User: The target is a glutaredoxin domain-containing protein, and the binder is an antibody Fv.

Target sequence: MGAFFLPATTRRTLKIKLYTTPTCGTCKMAGRRLDSAGADVEIVDLTEHPDLLAELKSRLNKGVSEQIQVPLFEDENDEIFDITGLPGLVARVKQ

Starting Fv: VH: EVQLVESGGGLVKPGGSLRLSCAASGFDVFFHNMHWVRQAPGKGLEWVSSIRRLGGTTYYADSVKGRFTISRDNSGNSLFLQMNSLRVEDTAVYYCARSTPVIHIGNKPTGSVNWGQGTLVTVSS VL: QSVLTQTPSASGTPGQRVTISCSGSRSNIGRNPVYWFQQFPGAAPQLLIYRNNYRPSGVPARFSGSKSDTSASLAISGLRSEDEAHYYCAAWDRSLRGAVFGGGTKVTVL

Predicted complex (target, then binder):
Amino acid sequence: MGAFFLPATTRRTLKIKLYTTPTCGTCKMAGRRLDSAGADVEIVDLTEHPDLLAELKSRLNKGVSEQIQVPLFEDENDEIFDITGLPGLVARVKQ
Amino acid sequence: EVQLVESGGGLVKPGGSLRLSCAASGFDVFFHNMHWVRQAPGKGLEWVSSIRRLGGTTYYADSVKGRFTISRDNSGNSLFLQMNSLRVEDTAVYYCARSTPVIHIGNKPTGSVNWGQGTLVTVSS
Amino acid sequence: QSVLTQTPSASGTPGQRVTISCSGSRSNIGRNPVYWFQQFPGAAPQLLIYRNNYRPSGVPARFSGSKSDTSASLAISGLRSEDEAHYYCAAWDRSLRGAVFGGGTKVTVL
Repeated sequence: MGAFFLPATTRRTLKIKLYTTPTCGTCKMAGRRLDSAGADVEIVDLTEHPDLLAELKSRLNKGVSEQIQVPLFEDENDEIFDITGLPGLVARVKQ
Repeated sequence: EVQLVESGGGLVKPGGSLRLSCAASGFDVFFHNMHWVRQAPGKGLEWVSSIRRLGGTTYYADSVKGRFTISRDNSGNSLFLQMNSLRVEDTAVYYCARSTPVIHIGNKPTGSVNWGQGTLVTVSS
Repeated sequence: QSVLTQTPSASGTPGQRVTISCSGSRSNIGRNPVYWFQQFPGAAPQLLIYRNNYRPSGVPARFSGSKSDTSASLAISGLRSEDEAHYYCAAWDRSLRGAVFGGGTKVTVL
């Protein structure tokens, strides 16, 4: 596992959790890019997961009432990327 | 304020059992990888066990497989190590540790590892 | 015997550069990120370097990490008396399906 003390996966299909909100148009486009490249994309609507949203806000130093910027992408290696990581993720999927 | 406080260490005879606890605060154990790492007196660090965030897959060092069990209680925000069939070579300070997922914002990774103070386990006749 | 090999000690005078090596294999350092921990006498370890060369907030810039092939290195530039401690490298090992540590390097400031 790339995130500290855990194994990296050897799966050929890259699984990615895509963290979204209902109002995120860029999340839809990012999901289509990853899916078209061959990724197994799981959509996670943060408005339906308040405990997870709170944890992500804490990690990003956001207050309770602040909005979190989406999309966020989580790979199988416990690594989370904002939109700037999308090109790198697409490249990894196409390998 | 991330804090990890271990307890349950003590003196035990070979073949005995102990259960270590790690009380966590400032974060939710469900969302982080959690670890036990030990250090025998005067020796280096040795990884013992980990439990993966969310789904809870467990991992063990070969030296403890079949004897030790890592677990967590998400409602009580605690990590445990059940140690059975203890041996003299298990004598060590046992540390609880938390590692965060690495988050890349603007292609800059962030991450942390936090450690407790340790609890001493002595296995002796 | 540790899976990752570190020299047991290193020393220098204040202001000098000290380098600590950590030798592994393709099953650990060759494929996985390296972490460095600092441990003062009587204290718990603390994270010093993560993912080969990144410093957490609060770690002075005189500490730097690097990785080449199956080996990693920690350098301390401008050595200070407060740097006297044990230093451990660590990485995930795919063959063992577990974390592995180096044996530690005691840094002494003369």

Where is the site?

Expert: It spans the target's N-terminal loop from M1 to P7, a helix carrying E55 and R59, and the stretch from D78 to T84, which includes a strand. Heavy CDR-H3 runs along that strand, while both antibody chains surround F4 and F5. Every structure and binding outcome here is a computer prediction, not a measurement.

Numbering is sequential along each chain. Antibody residues are marked heavy or light, and the rest belong to the target. Each mutant is compared with the template, the best design up to that point.

User: What does heavy V113M do?

Expert: Predicted binding is much weaker. The CDR-H3 valine rests against F4, and with methionine the mutant has no reliable pose. A longer, more flexible side chain may fit poorly beside that ring.

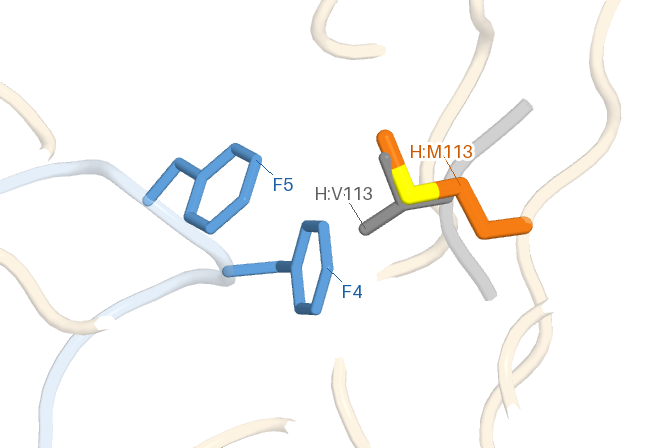
Heavy V113M near F4 and F5, with the old side chain gray, the new one orange and target residues blue. In every panel, a dashed line is a polar contact in that particular model; the text goes by what most predictions agree on, which may be fewer bonds.

User: And heavy S99T?

Expert: It ranks far worse. This CDR-H3 serine also touches F4. Threonine keeps the hydroxyl and adds only a methyl, but the mutant cannot be placed with confidence, so the contacts offer no explanation.

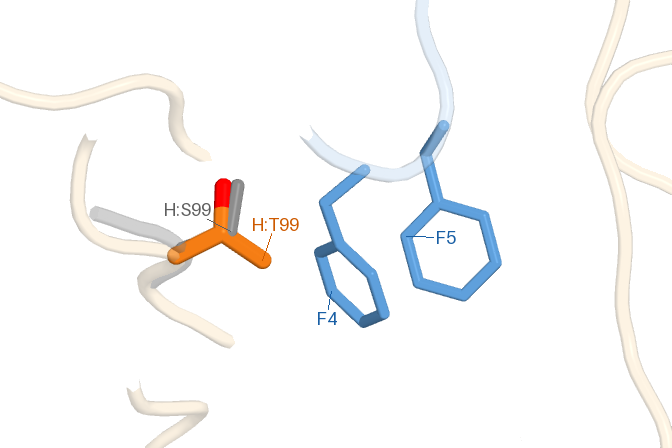
Heavy S99T beside F4 and F5, with the mutant laid onto the earlier design's pose.

User: What about heavy N107G?

Expert: The edit is predicted to destabilize the complex severely. The asparagine, in CDR-H3, hydrogen bonds to T84 through its backbone, and no dependable pose emerges with glycine. Glycine could make the same bond, but its flexibility may loosen the loop.

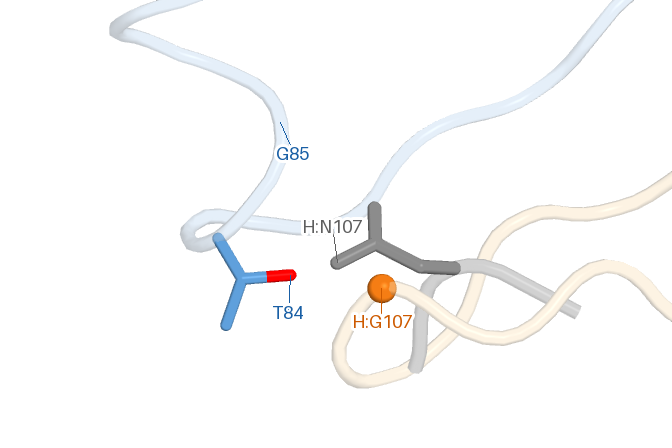
Heavy N107G with T84 and G85.

User: How does the neighboring edit, heavy G106A, fare?

Expert: Predicted affinity rises, and this mutant becomes the template. The glycine backbone bonds to D82 and T84, whereas alanine keeps only the D82 bond in this model. Elsewhere, heavy H32 settles against E55, heavy V37 reaches F5, and heavy S99 bonds to the backbone of F4. Alanine restricts backbone motion, so it may steady the loop.

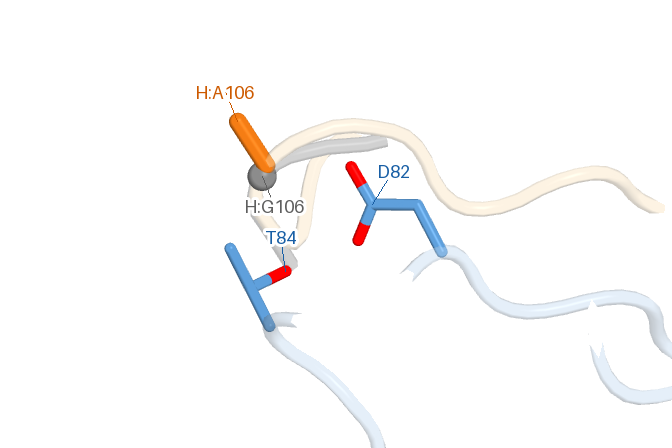
Heavy G106A with D82 and T84.

User: What happens with heavy V113M on this template?

Expert: It again ranks far worse. This time there is a pose, in which methionine touches F5 as well as F4. However, heavy F31 leaves D51 and L52, heavy H32 loses its hydrogen bond to E55, and heavy R53 approaches the similarly charged R59. The longer side chain seems to add local contact while disturbing the fit elsewhere.

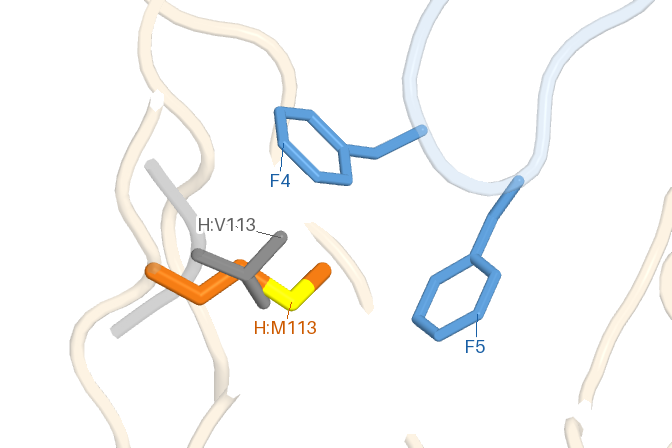
Heavy V113M near F4 and F5, with the old binder laid onto the new pose.

User: And heavy I103P?

Expert: Predicted affinity falls sharply. The isoleucine lies against R59 and I80, and the proline mutant has no trustworthy pose. Its neighbors, heavy V102 and heavy H104, pair their backbones with the target's. Proline may distort that pairing, besides removing much of the hydrophobic side chain.

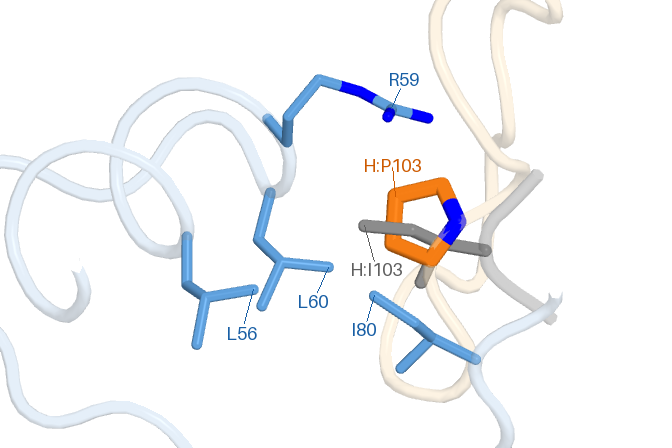
Heavy I103P among L56, R59, L60 and I80, with the mutant laid onto the earlier design's pose.

User: Suppose heavy F31Y, heavy N33S and heavy V113N come together.

Expert: Predicted binding is far weaker. In the template, heavy F31 covers D51, L52 and E55, heavy N33 touches L6 and bonds to D78, and heavy V113 meets F4. The mutant's placement is uncertain. Serine may be too short to reach D78, and asparagine too polar for F4, but neither can be singled out.

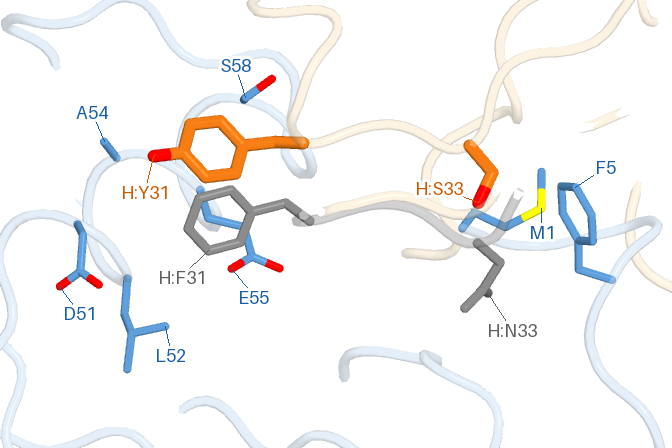
Heavy F31Y and heavy N33S, shown with M1, F5, D51, L52, A54, E55 and S58.

User: What does heavy P101L do?

Expert: It is predicted to destabilize the complex substantially. Leucine keeps this CDR-H3 proline's backbone bond to R59 and its contact with D78, and adds I80. Yet heavy N33 loses L6, heavy H35 and heavy V37 lose F5, and heavy R53 nears the positive K17. Proline's compact, rigid ring may help the antibody fit the strand and the N-terminal loop at once.

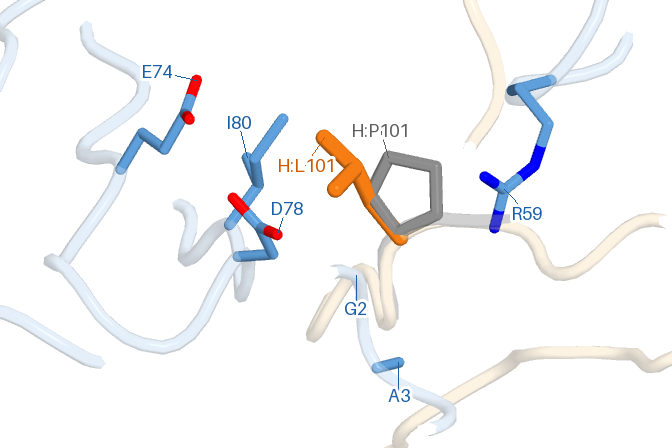
Heavy P101L with G2, A3, R59, E74, D78 and I80.

User: How about light Y35N?

Expert: The mutant ranks much worse. In the template, this CDR-L1 tyrosine lies against F4 and hydrogen bonds to its backbone. Asparagine still touches F4 but loses the bond, and the pose shifts. New contacts form with F5 and L6, while those with D51 and L52 and the heavy H32 bond to E55 disappear. The aromatic ring probably helps position the target's loop.

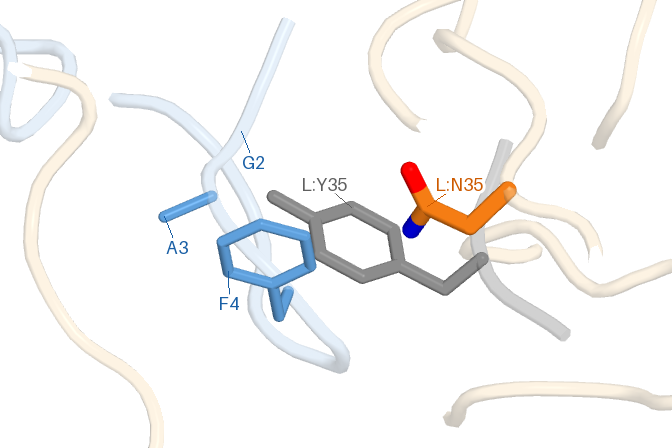
Light Y35N with G2, A3 and F4.

User: What about heavy L54K, heavy S99T and heavy V102I together?

Expert: Predicted binding is stronger, so all three enter the template. In CDR-H2, heavy L54 only grazes K17, whereas lysine forms a salt bridge with E55 despite sitting near K17's positive charge. Heavy T99 keeps contact with F4 but drops the serine's bond to its backbone. Heavy I102 preserves the backbone pairing with D78 and I80 and adds contact with F4 and E79.

Along the helix, heavy F31 trades D51 and L52 for S58, and heavy H32 switches its hydrogen bond from E55 to S58. No single edit can take the credit. Heavy S99T ranks far worse alone in the starting design, so its effect apparently depends on its surroundings.

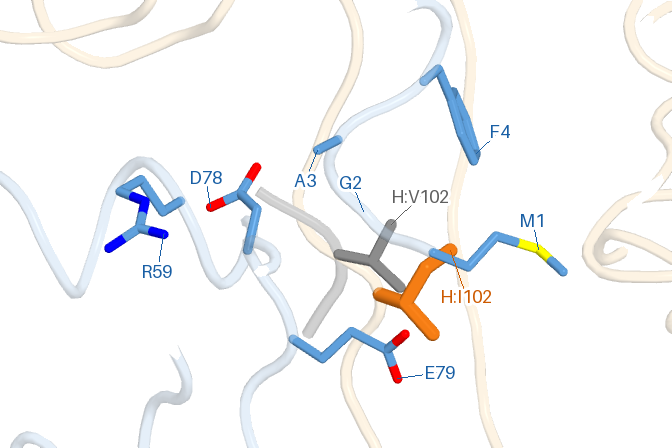
Heavy V102I with M1, G2, A3, F4, R59, D78 and E79.

User: And heavy F31Q, heavy R53K and light R94K?

Expert: Predicted affinity falls. Heavy Q31 touches E55 and R59 where the phenylalanine covers E55 and S58. Heavy K53 keeps the arginine's salt bridge to E74 but swaps E55 for D78. Light R94 merely brushes T10, and its replacement makes no lasting contact. Heavy H32 also loses its bond to S58. The hold on the helix may suffer, though the edits cannot be separated.

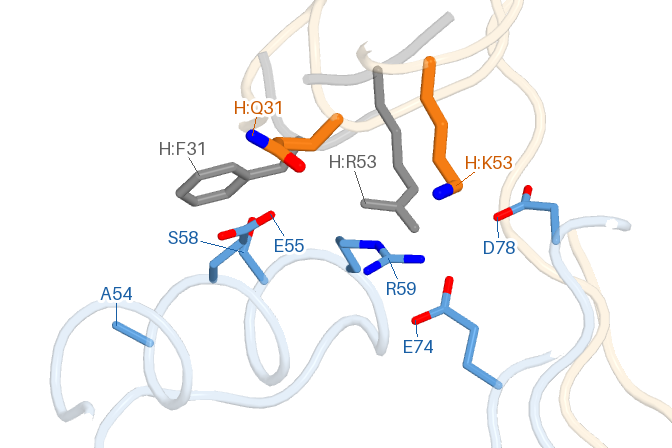
Heavy R53K and heavy F31Q with A54, E55, S58, R59, E74 and D78.

User: What does light P33S do?

Expert: The ranking is essentially unchanged, and the template stays. The CDR-L1 proline rests on M1, while serine only skims M1 and G2. Contact with the very tip of the target seems to matter little.

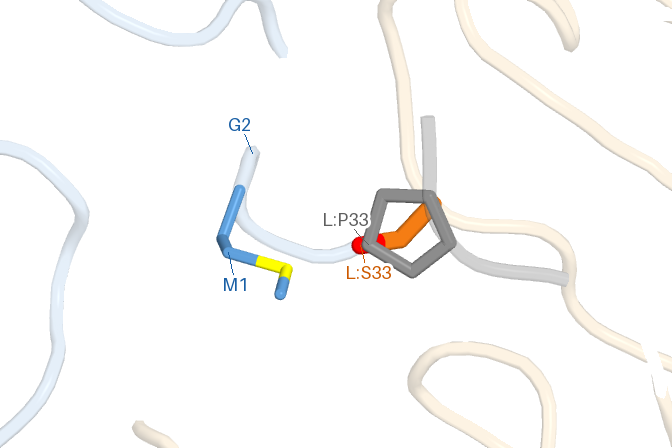
Light P33S with M1 and G2.

User: How do heavy H35F, heavy P101Y and light A99F fare together?

Expert: Predicted binding is much weaker. Heavy F35 adds F4 to the histidine's contact with F5, and light F99 touches F5 as the alanine does. Heavy Y101 keeps R59 and D78 but loses I80. Heavy I102 also loses its backbone bond to D78, and heavy H32 leaves R59. The added bulk may disrupt the strand pairing, although no one ring is shown to be responsible.

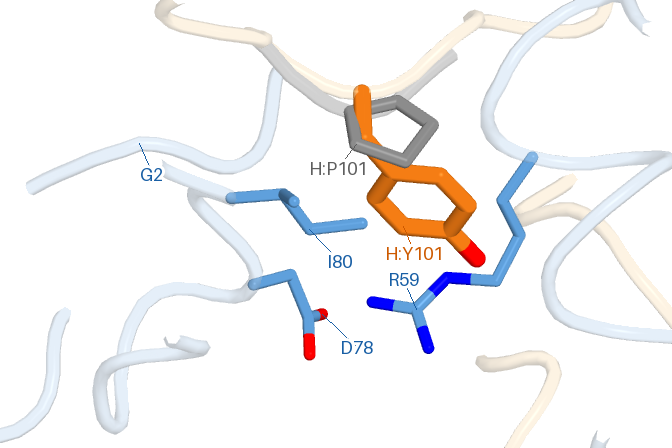
Heavy P101Y with G2, R59, D78 and I80.

User: What about light Y50M?

Expert: Predicted affinity holds about level, so the edit is not kept. Tyrosine and methionine both contact F4 from this framework position, suggesting that a nonpolar surface is enough here.

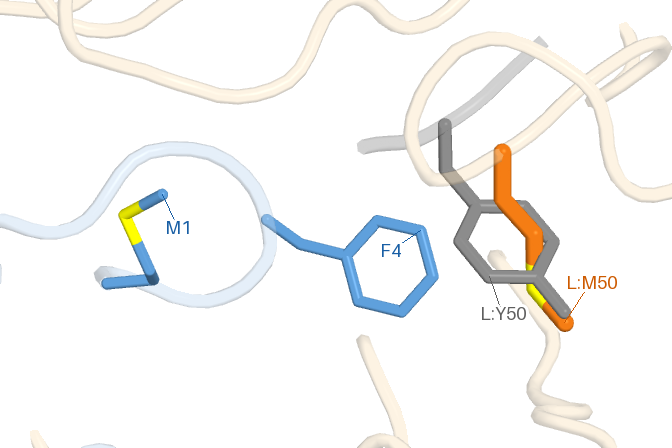
Light Y50M with M1 and F4.

User: And the reversion heavy I102V?

Expert: It ranks about the same, and the template keeps isoleucine. Valine loses F4 but retains E79 and the backbone bonds to D78 and I80. The extra methyl therefore seems dispensable. The earlier gain more likely comes from heavy L54K, alone or together with heavy S99T.

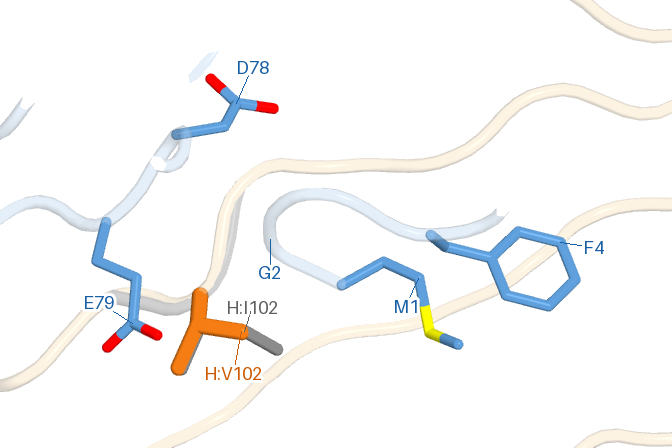
Heavy I102V with M1, G2, F4, D78 and E79.

User: What happens with heavy R53L, heavy R98Q and heavy T99M?

Expert: Together they are predicted to destabilize the complex greatly. Heavy L53 touches D78 but cannot replace the arginine's salt bridges to E55 and E74. Heavy Q98 gives up a faint contact with N61, and heavy M99 reaches A3 as well as F4. Heavy H32 loses S58 and R59, and heavy N33 loses its bond to D78, although heavy R52 gains a salt bridge there. Removing a positive charge from this acidic patch is a plausible cause, but it is not isolated.

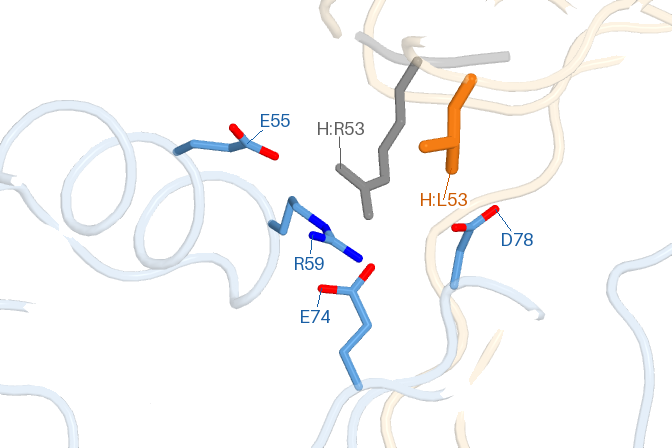
Heavy R53L with E55, R59, E74 and D78.

User: And heavy H32F?

Expert: The edit is predicted to stabilize the complex, and it joins the template. The CDR-H1 histidine bonds to S58 and leans on R59, while phenylalanine keeps only the R59 contact. Its ring may suit the arginine's long aliphatic stem and flat charged end well enough to outweigh the lost hydrogen bond.

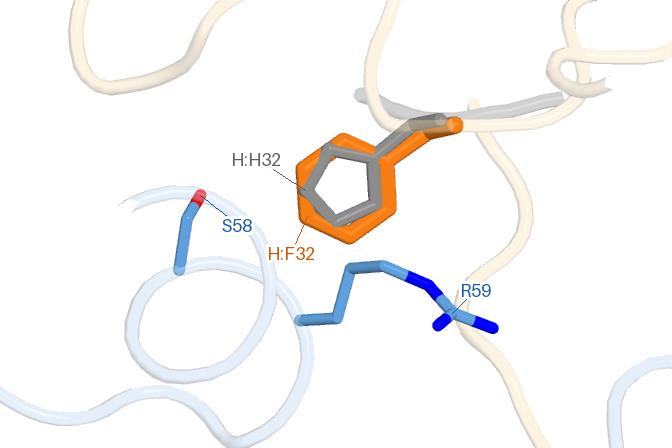
Heavy H32F with S58 and R59.

User: Which design is best overall?

Expert: That mutant, which ranks far better than the start and has a confidently predicted interface. It carries H32F, L54K, S99T, V102I and G106A in the heavy chain, with the light chain unchanged.

Final Fv: VH: EVQLVESGGGLVKPGGSLRLSCAASGFDVFFFNMHWVRQAPGKGLEWVSSIRRKGGTTYYADSVKGRFTISRDNSGNSLFLQMNSLRVEDTAVYYCARTTPIIHIANKPTGSVNWGQGTLVTVSS VL: QSVLTQTPSASGTPGQRVTISCSGSRSNIGRNPVYWFQQFPGAAPQLLIYRNNYRPSGVPARFSGSKSDTSASLAISGLRSEDEAHYYCAAWDRSLRGAVFGGGTKVTVL

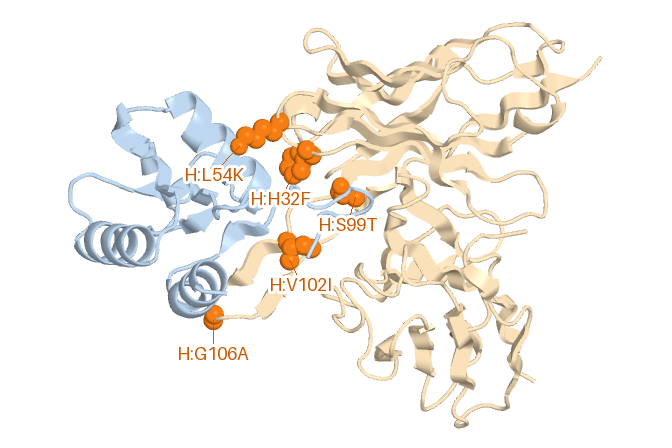
The whole final complex, with the target pale blue, the binder pale orange and side chains that differ from the start as orange spheres.

User: What does this target want from a binder?

Expert: The predictions favor a snug, largely nonpolar pocket for F4 and F5. Heavy V113 and light Y35 flank F4, while heavy H35, light W92, light A99 and light F101 surround F5.

Along D78 to T84, they favor an intact CDR-H3 backbone pairing: proline at heavy 101, valine or isoleucine at heavy 102, isoleucine at heavy 103, alanine at heavy 106 and asparagine at heavy 107.

The helix is best met by phenylalanine at heavy 32 against R59, with heavy F31 retained beside it. Heavy R53 supplies positive charge for E55, E74 and D78, and light R51 does so for E79. Heavy K54 and heavy T99 are supported only in combination, and the lysine's salt bridge to E55 is absent from the final model.

Light 33 and light 50 tolerate the edits tried. The predictions argue against methionine at heavy 113, larger residues at heavy 101, proline at heavy 103, glycine at heavy 107 and a small polar residue at light 35. Extra local contact is not worth having when it disturbs the rest of the modelled fit.